Target, a bacterial nuclear transport factor 2 family protein (possibly a single domain of it): MDPSNQGVKPKLDGLITEFFRAVSFETGGVPPYETIRDLFIERALLIKNVGTTPEISSVDEFIRPREALVRSGTLARFHEAEVSESTLIFGNVAHRFSAYTKSGTSSGIAFEARGMITTQFINTPAGWKMSAMA

Starting nanobody: EVQLVESGGGLVQAGGSLRLSCAASGSIFSFNTMGWYRQAPGKQRVVVASIYASGTTKYSNSVKGRFTISRDNAKNTVYLQMNSLKPEDTAVYYCWLIDGDESFYWGQGTQVTVSS

Folding the sequences together gives this model.
């Protein structure tokens, strides 16, 4: 087994774990959304394609609306976690396909959701970062 | 965006039954929490039933035992079976969906009128 490949997977795991931690919060808390910026390259894309038209966002365009909902109390609790994944690494690029769960309280209504996320990673002079998440 | 279209409302006599349907567009139907709320004229909306992605259901006390929420993932449709209807059930019924990204979607509503 190549030792450098052994070191890469845990770094990618760490990026995903930190992303889900950064969006999650308990009632009365404030999620550390600002820490998300460090996980992505500056020109990264976050894509939500669950309706009829894709929603394509920069990191800031992803963060700002969510900060507003937490600040207003509309989103009162949120938890997101990866439950399974498949990760492929080739040199300085990687791809990950993840199953996730979400739960929380929105507009006073408790909710649960499931889904899949695909994530692209690149190795930069500052280390591994996410370049896209959809 | 997710779009929701309700149908199945109408006029029914007390003690009767109606079945409401809500068709959802998009790919997220089976993975999200959905439900129904109702709003009578001049009153606040009231959540009447919820169904989670897991299949777990919840009901308000005013409808428990009379209404049943269910979903058909193959048709992207949620249903509300309303039995033993009372005049107090008269309202516009809206289906809703929460996709977990803080987005709350609802339809145009369908009128249910229960006469005595």
């Amino acid at each position: 087994m190549d030792p450098s490949n052994q070191g890469v997977k845990p770094k990618l795991d760490g990026l995903i774990t930190e992303f889900f931690r950064a969006v999650s919060f308990e009632t009365g808390g404030v999620p550390p959304y600002e820490t998300i910026r460090d996980l992505f390259i500056e020109r990264a894309l976050l894509i939500k394609n669950v309706g009829t038209t894709p929603e394509i966002s920069s990191v800031d365009e992803f963060i700002r609306p969510r900060e507003a909902l937490v600040r207003s109390g509309t989103l009162a609790r949120f938890h997101e976690a990866e439950v399974s994944e498949s990760t492929l690494i080739f040199g300085n690029v990687a791809h990950r396909f993840s199953a996730y769960t979400k739960s929380g309280t929105s507009s006073g209504i408790a909710f649960e959701a499931r889904g899949m996320i695909t994530t692209q990673f690149i190795n930069t002079p500052a280390g591994w970062k996410m370049s896209a998440m959809a | 965006e997710v779009q929701l279209v309700e149908s199945g409302g109408g006029l029914v006599q007390a003690g009767g039954s109606l079945r409401l349907s809500c068709a959802a567009s998009g790919s997220i139907f089976s993975f999200n929490t959905m439900g129904w709320y109702r709003q009578a004229p001049g009153k606040q909306r009231v959540v009447v039933a919820s169904i989670y992605a897991s299949g777990t259901t919840k009901y308000s006390n005013s409808v428990k035992g009379r209404f049943t929420i269910s979903r058909d993932n193959a048709k992207n449709t949620v249903y509300l079976q309303m039995n033993s209807l009372k005049p107090e059930d008269t309202a516009v019924y809206y289906c809703w969906l929460i996709d977990g990204d803080e987005s709350f979607y609802w339809g145009q509503g369908t009128q249910v009128t229960v006469s005595s």

The site consisted largely of strands, including target residues I109 to R114 and a charged patch at K48, E55 and K102, bordered by the V50 loop and helical R66. Nanobody CDR1 made backbone hydrogen bonds with target V50, E112 and R114, while acidic CDR3 residues formed salt bridges with target K48, R66 and K102. Binder V47, W96, I98 and F104 packed on target I109.

Both chains are numbered sequentially, without an antibody numbering scheme. All structures and binding outcomes are computational predictions, not measurements, and would need to be confirmed by experiment. Each design was compared with the parent, the best design up to that point, initially the starting nanobody.

With N32W/W96M, the modelled interface deteriorated. Binder N32 in CDR1 had only grazed target E112 and A113, whereas W96 in CDR3 had packed on target I109. No reliable pose emerged, so the effects of added bulk and a lost aromatic ring could not be separated.

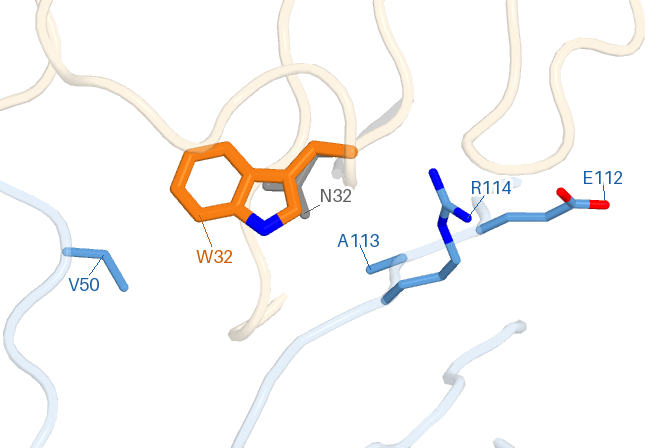
N32W near target V50, E112, A113 and R114, with the old side chain gray, the new one orange and target residues blue. These views use one predicted model apiece and draw its polar contacts as dashes; the description keeps to bonds found in a majority of the models.

N32G/I98W caused a large deterioration of the modelled interface. Binder I98 in CDR3 had rested against target I109 and F111. Tryptophan may have been too large there, and glycine may have loosened CDR1, but the complex was too uncertain to show either.

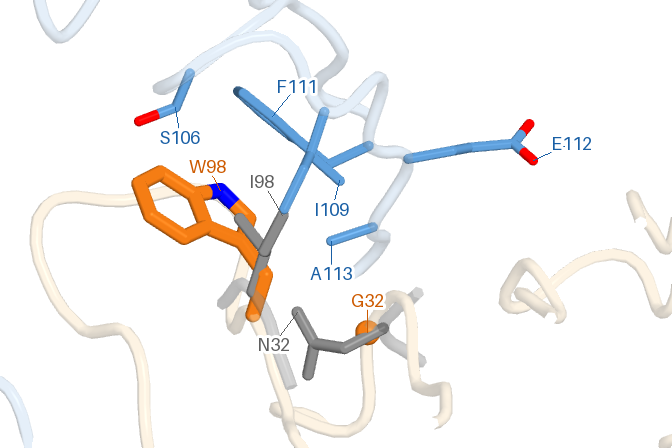
I98W and N32G with target S106, I109, F111, E112 and A113.

F31L/D101N left the modelled interface about the same, and the parent was retained. In CDR1, leucine lost the packing and backbone hydrogen bond that F31 had made with target R114. In CDR3, N101 exchanged salt bridges with target K48, R66 and K102 for hydrogen bonds to K48 and E55. Binder G100 and E102 gained contacts while S27, T33 and D99 lost some, so the changes may have offset one another.

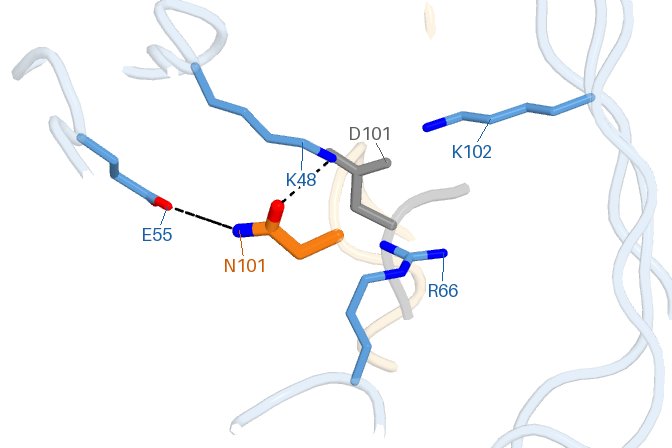
D101N with target K48, E55, R66 and K102.

For I28K/T33W, the modelled interface deteriorated sharply. In CDR1, I28 had packed on target V50, and T33 had packed on target F111 while hydrogen bonding to the E112 backbone. No dependable pose was found; either a charge beside valine or a large ring against the strand could have been responsible.

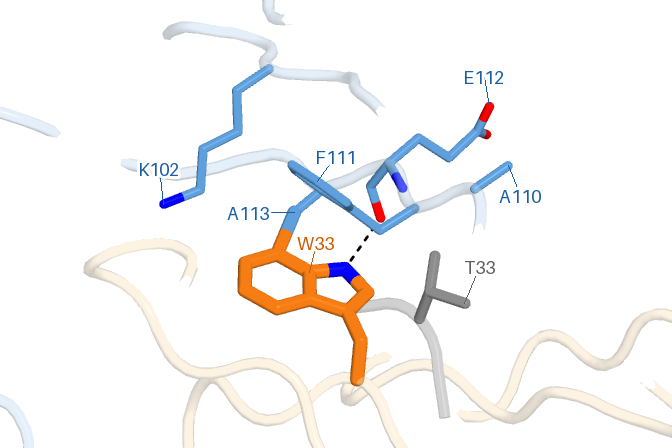
T33W with target K102 and A110 to A113.

N32W alone made the modelled interface deteriorate, again without a reliable pose. W96M was therefore not needed to explain the earlier loss. Although binder N32 scarcely touched target E112 and A113, its position apparently could not accommodate an indole ring.

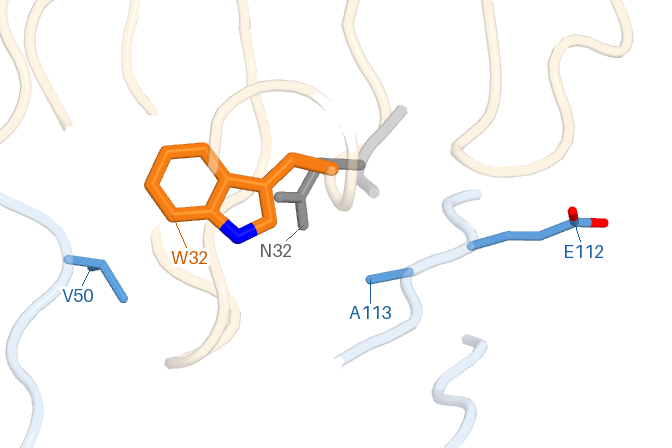
N32W with target V50, E112 and A113.

The modelled interface deteriorated with I98L, and the binder could not be placed with confidence. Leucine retains the size and hydrophobicity of isoleucine but branches farther from the backbone. Packing against target I109 and F111, or the conformation of CDR3, thus probably depended on side-chain shape.

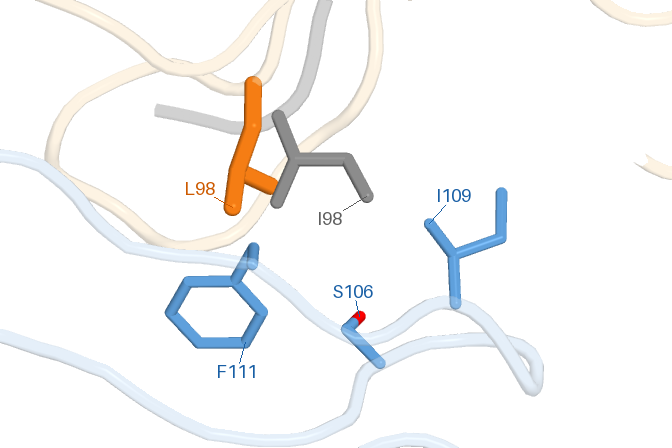
I98L with target S106, I109 and F111.

S30R/A53L produced no appreciable change in the modelled interface. Binder R30 in CDR1 remained peripheral, as serine had been. In CDR2, L53 packed on target E112, A113 and R114, a surface alanine had hardly reached, and binder Y52 and Y105 gained hydrogen bonds to target A110 and K48, respectively. These additions brought no net benefit, and neither mutation was kept.

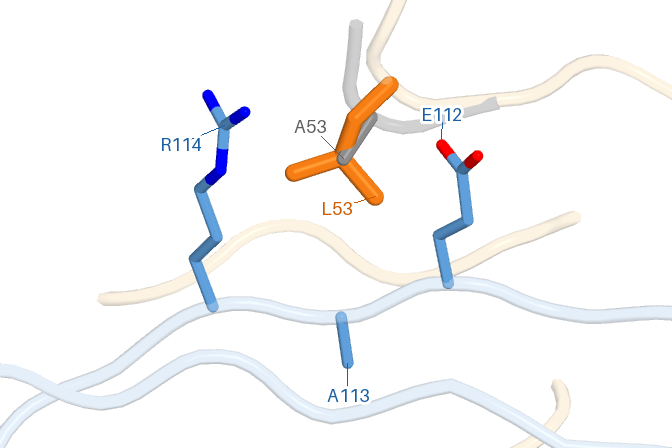
A53L with target E112, A113 and R114.

With F31D/A53Y, the modelled interface improved, and this design became the parent. Binder D31 preserved the backbone hydrogen bond and packing with target R114 and added a salt bridge to it. Y53 covered target E112, A113 and R114. Charge pairing and a broad aromatic surface both plausibly suited this arginine, although their contributions were not isolated.

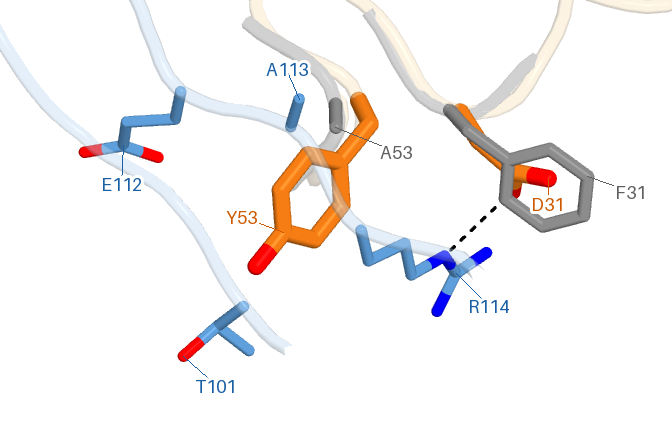
F31D and A53Y with target T101, E112, A113 and R114.

S27H/D101T led to a marked deterioration of the modelled interface. Binder H27 in CDR1 packed on target G51 in place of the backbone hydrogen bond to V50. T101 still touched target K48 but lacked the parent's salt bridges to K48 and K102. The pose shifted, and binder D31 and T33 lost their backbone pairing with target R114 and E112.

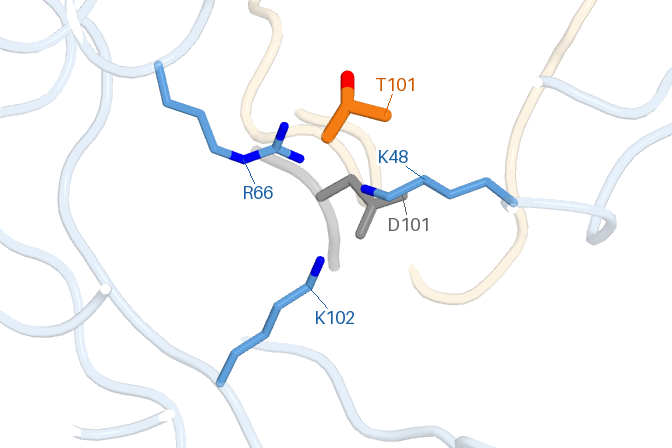
D101T with target K48, R66 and K102.

The modelled interface deteriorated substantially with G100E/F104Y, which yielded no trustworthy pose. In CDR3, G100 had lain at the edge of contact with target F78 and K102, and F104 had packed on target I109. Another charge in an already acidic loop, or a hydroxyl at a hydrophobic contact, may have been unfavorable.

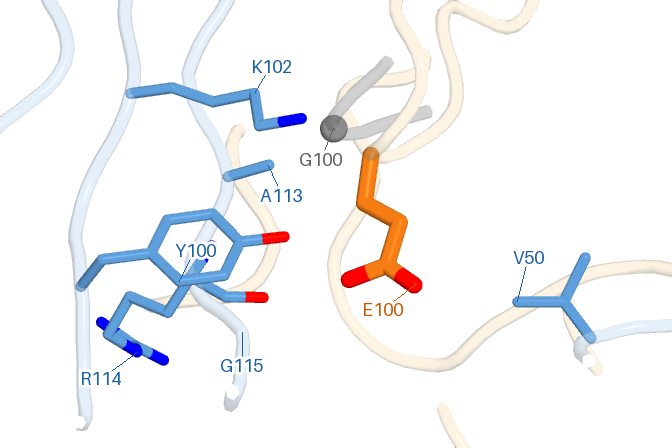
G100E with target V50, Y100, K102, A113, R114 and G115.

On introduction of T33A/I98P, the modelled interface deteriorated severely. The pose was unresolved, but both original residues had packed on target F111. Alanine removed the hydroxyl available to the target E112 backbone, and proline could have distorted CDR3.

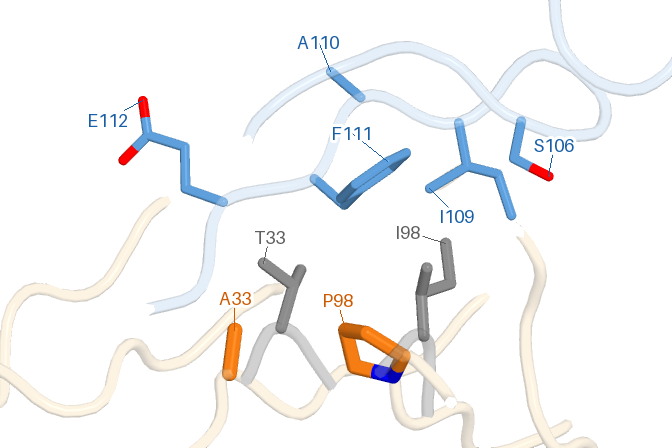
T33A and I98P with target S106 and I109 to E112.

Y53N/D101E resulted in a deterioration of the modelled interface. Binder N53 touched target A113 and hydrogen bonded to the R114 backbone but covered less of the strand than tyrosine. The longer E101 lost the salt bridges to target K48 and K102 and lay near target E55, where repulsion was plausible. The binder shifted, with D31 turning from target R114 to K48.

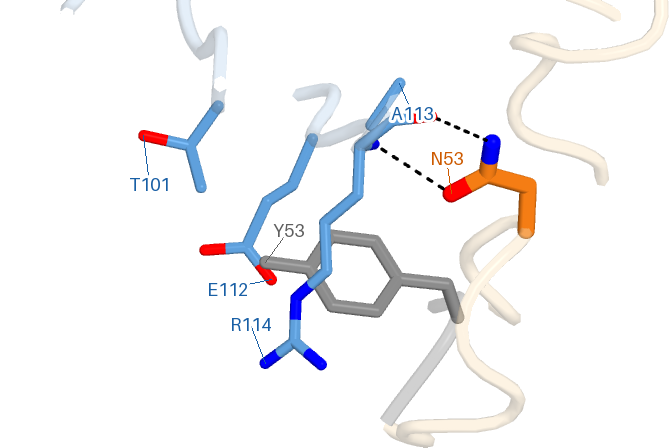
Y53N with target T101, E112, A113 and R114.

With S27E/S103A, the modelled interface deteriorated greatly. Binder E27 made no stable target contact, giving up the backbone bond to V50, and A103 in CDR3 lost the serine's hydrogen bond to target K48. In the displaced pose, binder I28, D31 and T33 also lost contacts with target V50, R114 and F111, respectively.

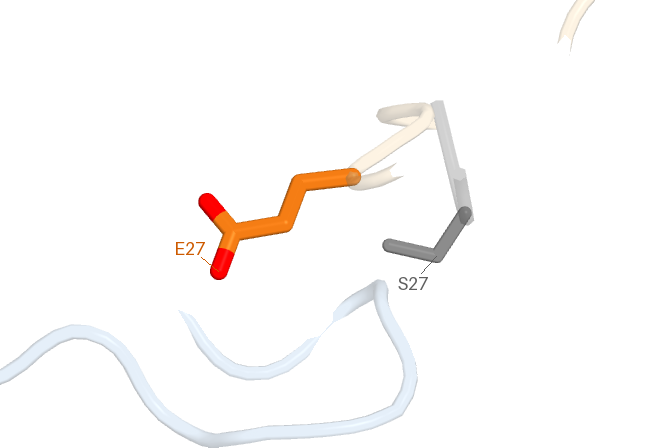
S27E, with the old binder superimposed on the new pose and no target residue close enough to be drawn.

N32L improved the modelled interface and was carried forward. Like asparagine, leucine only brushed target E112 and A113, so its direct contacts did not explain the gain. Elsewhere, binder E102 acquired a salt bridge to target K102 and a backbone hydrogen bond to S106. Binder I28 and D99 lost contacts, however, and D101 approached the like charge of target E55. A medium-sized hydrophobic residue may have supported the binder's loops where tryptophan was too bulky.

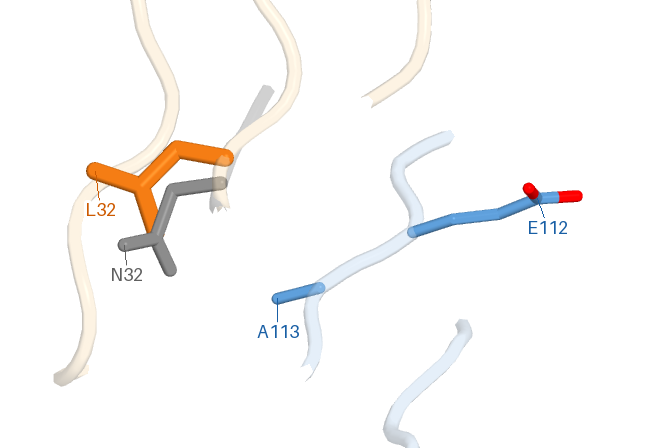
N32L with target E112 and A113.

Y52H/E102A made the modelled interface deteriorate considerably. Binder H52 in CDR2 still packed on target E112. A102 in CDR3 kept contact with target S106 and F111 but lost the K102 salt bridge and the packing on L75 and F78. These losses pointed to glutamate's length and charge, although a cost from histidine could not be excluded.

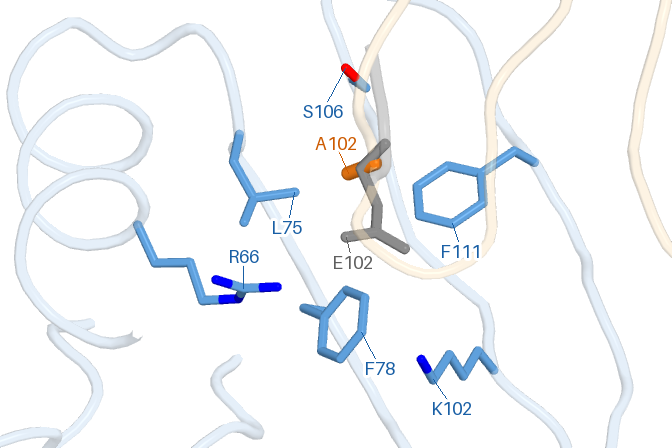
E102A with target R66, L75, F78, K102, S106 and F111.

T33N alone brought a large deterioration of the modelled interface. Asparagine still packed on target F111 and hydrogen bonded to the E112 backbone, but the backbone-to-backbone bond there disappeared. Binder D31 also lost its backbone bond and packing with target R114. Threonine's compact, branched shape probably helped align CDR1 with this strand.

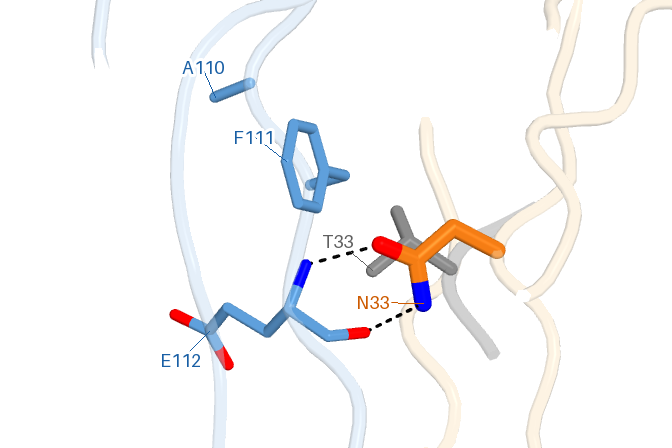
T33N with target A110, F111 and E112.

For G100I/D101N, the modelled interface improved, and both mutations were kept. Binder I100 retained the backbone hydrogen bond to target K102 and added packing on K48 and V50. N101 replaced a salt bridge to target K48 with hydrogen bonds to both K48 and E55, presumably relieving repulsion from the latter. Binder S27 and I28 gained hydrogen bonds to the target V50 backbone. D101N had earlier given no net gain alongside F31L, and neither mutation could be credited alone.

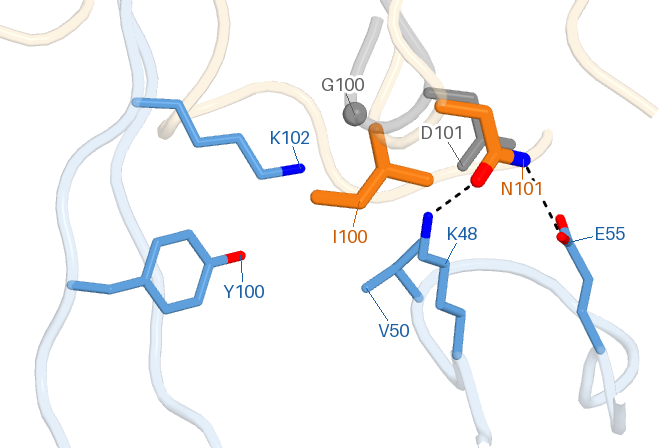
D101N and G100I with target K48, V50, E55, Y100 and K102.

This design, carrying F31D/N32L/A53Y/G100I/D101N, was the best overall. Its modelled interface was confidently predicted and greatly improved over the start.

Final nanobody: EVQLVESGGGLVQAGGSLRLSCAASGSIFSDLTMGWYRQAPGKQRVVVASIYYSGTTKYSNSVKGRFTISRDNAKNTVYLQMNSLKPEDTAVYYCWLIDINESFYWGQGTQVTVSS

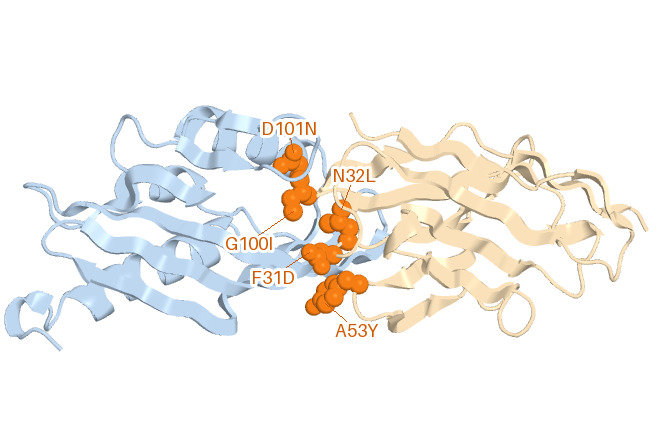
The final complex, with the target pale blue, the binder pale orange and side chains that differ from the start shown as orange spheres.

Overall, the predictions favored a binder that followed the target strand from I109 to R114. Single mutations supported threonine at binder position 33, isoleucine at 98 and leucine at 32, and argued against T33N, I98L and N32W. Paired mutations suggested aspartate at 31 and tyrosine at 53 around target R114, isoleucine at 100 against K48 and V50, and neutral asparagine at 101 between K48 and E55.

The favored design also retained binder S27 at the target V50 backbone, E102 reaching target R66 and K102, and the hydrophobic V47, W96 and F104 on target I109. With less certainty, the predictions disfavored larger residues at binder position 27, a shortened side chain at 102, and glutamate at 100 or 101.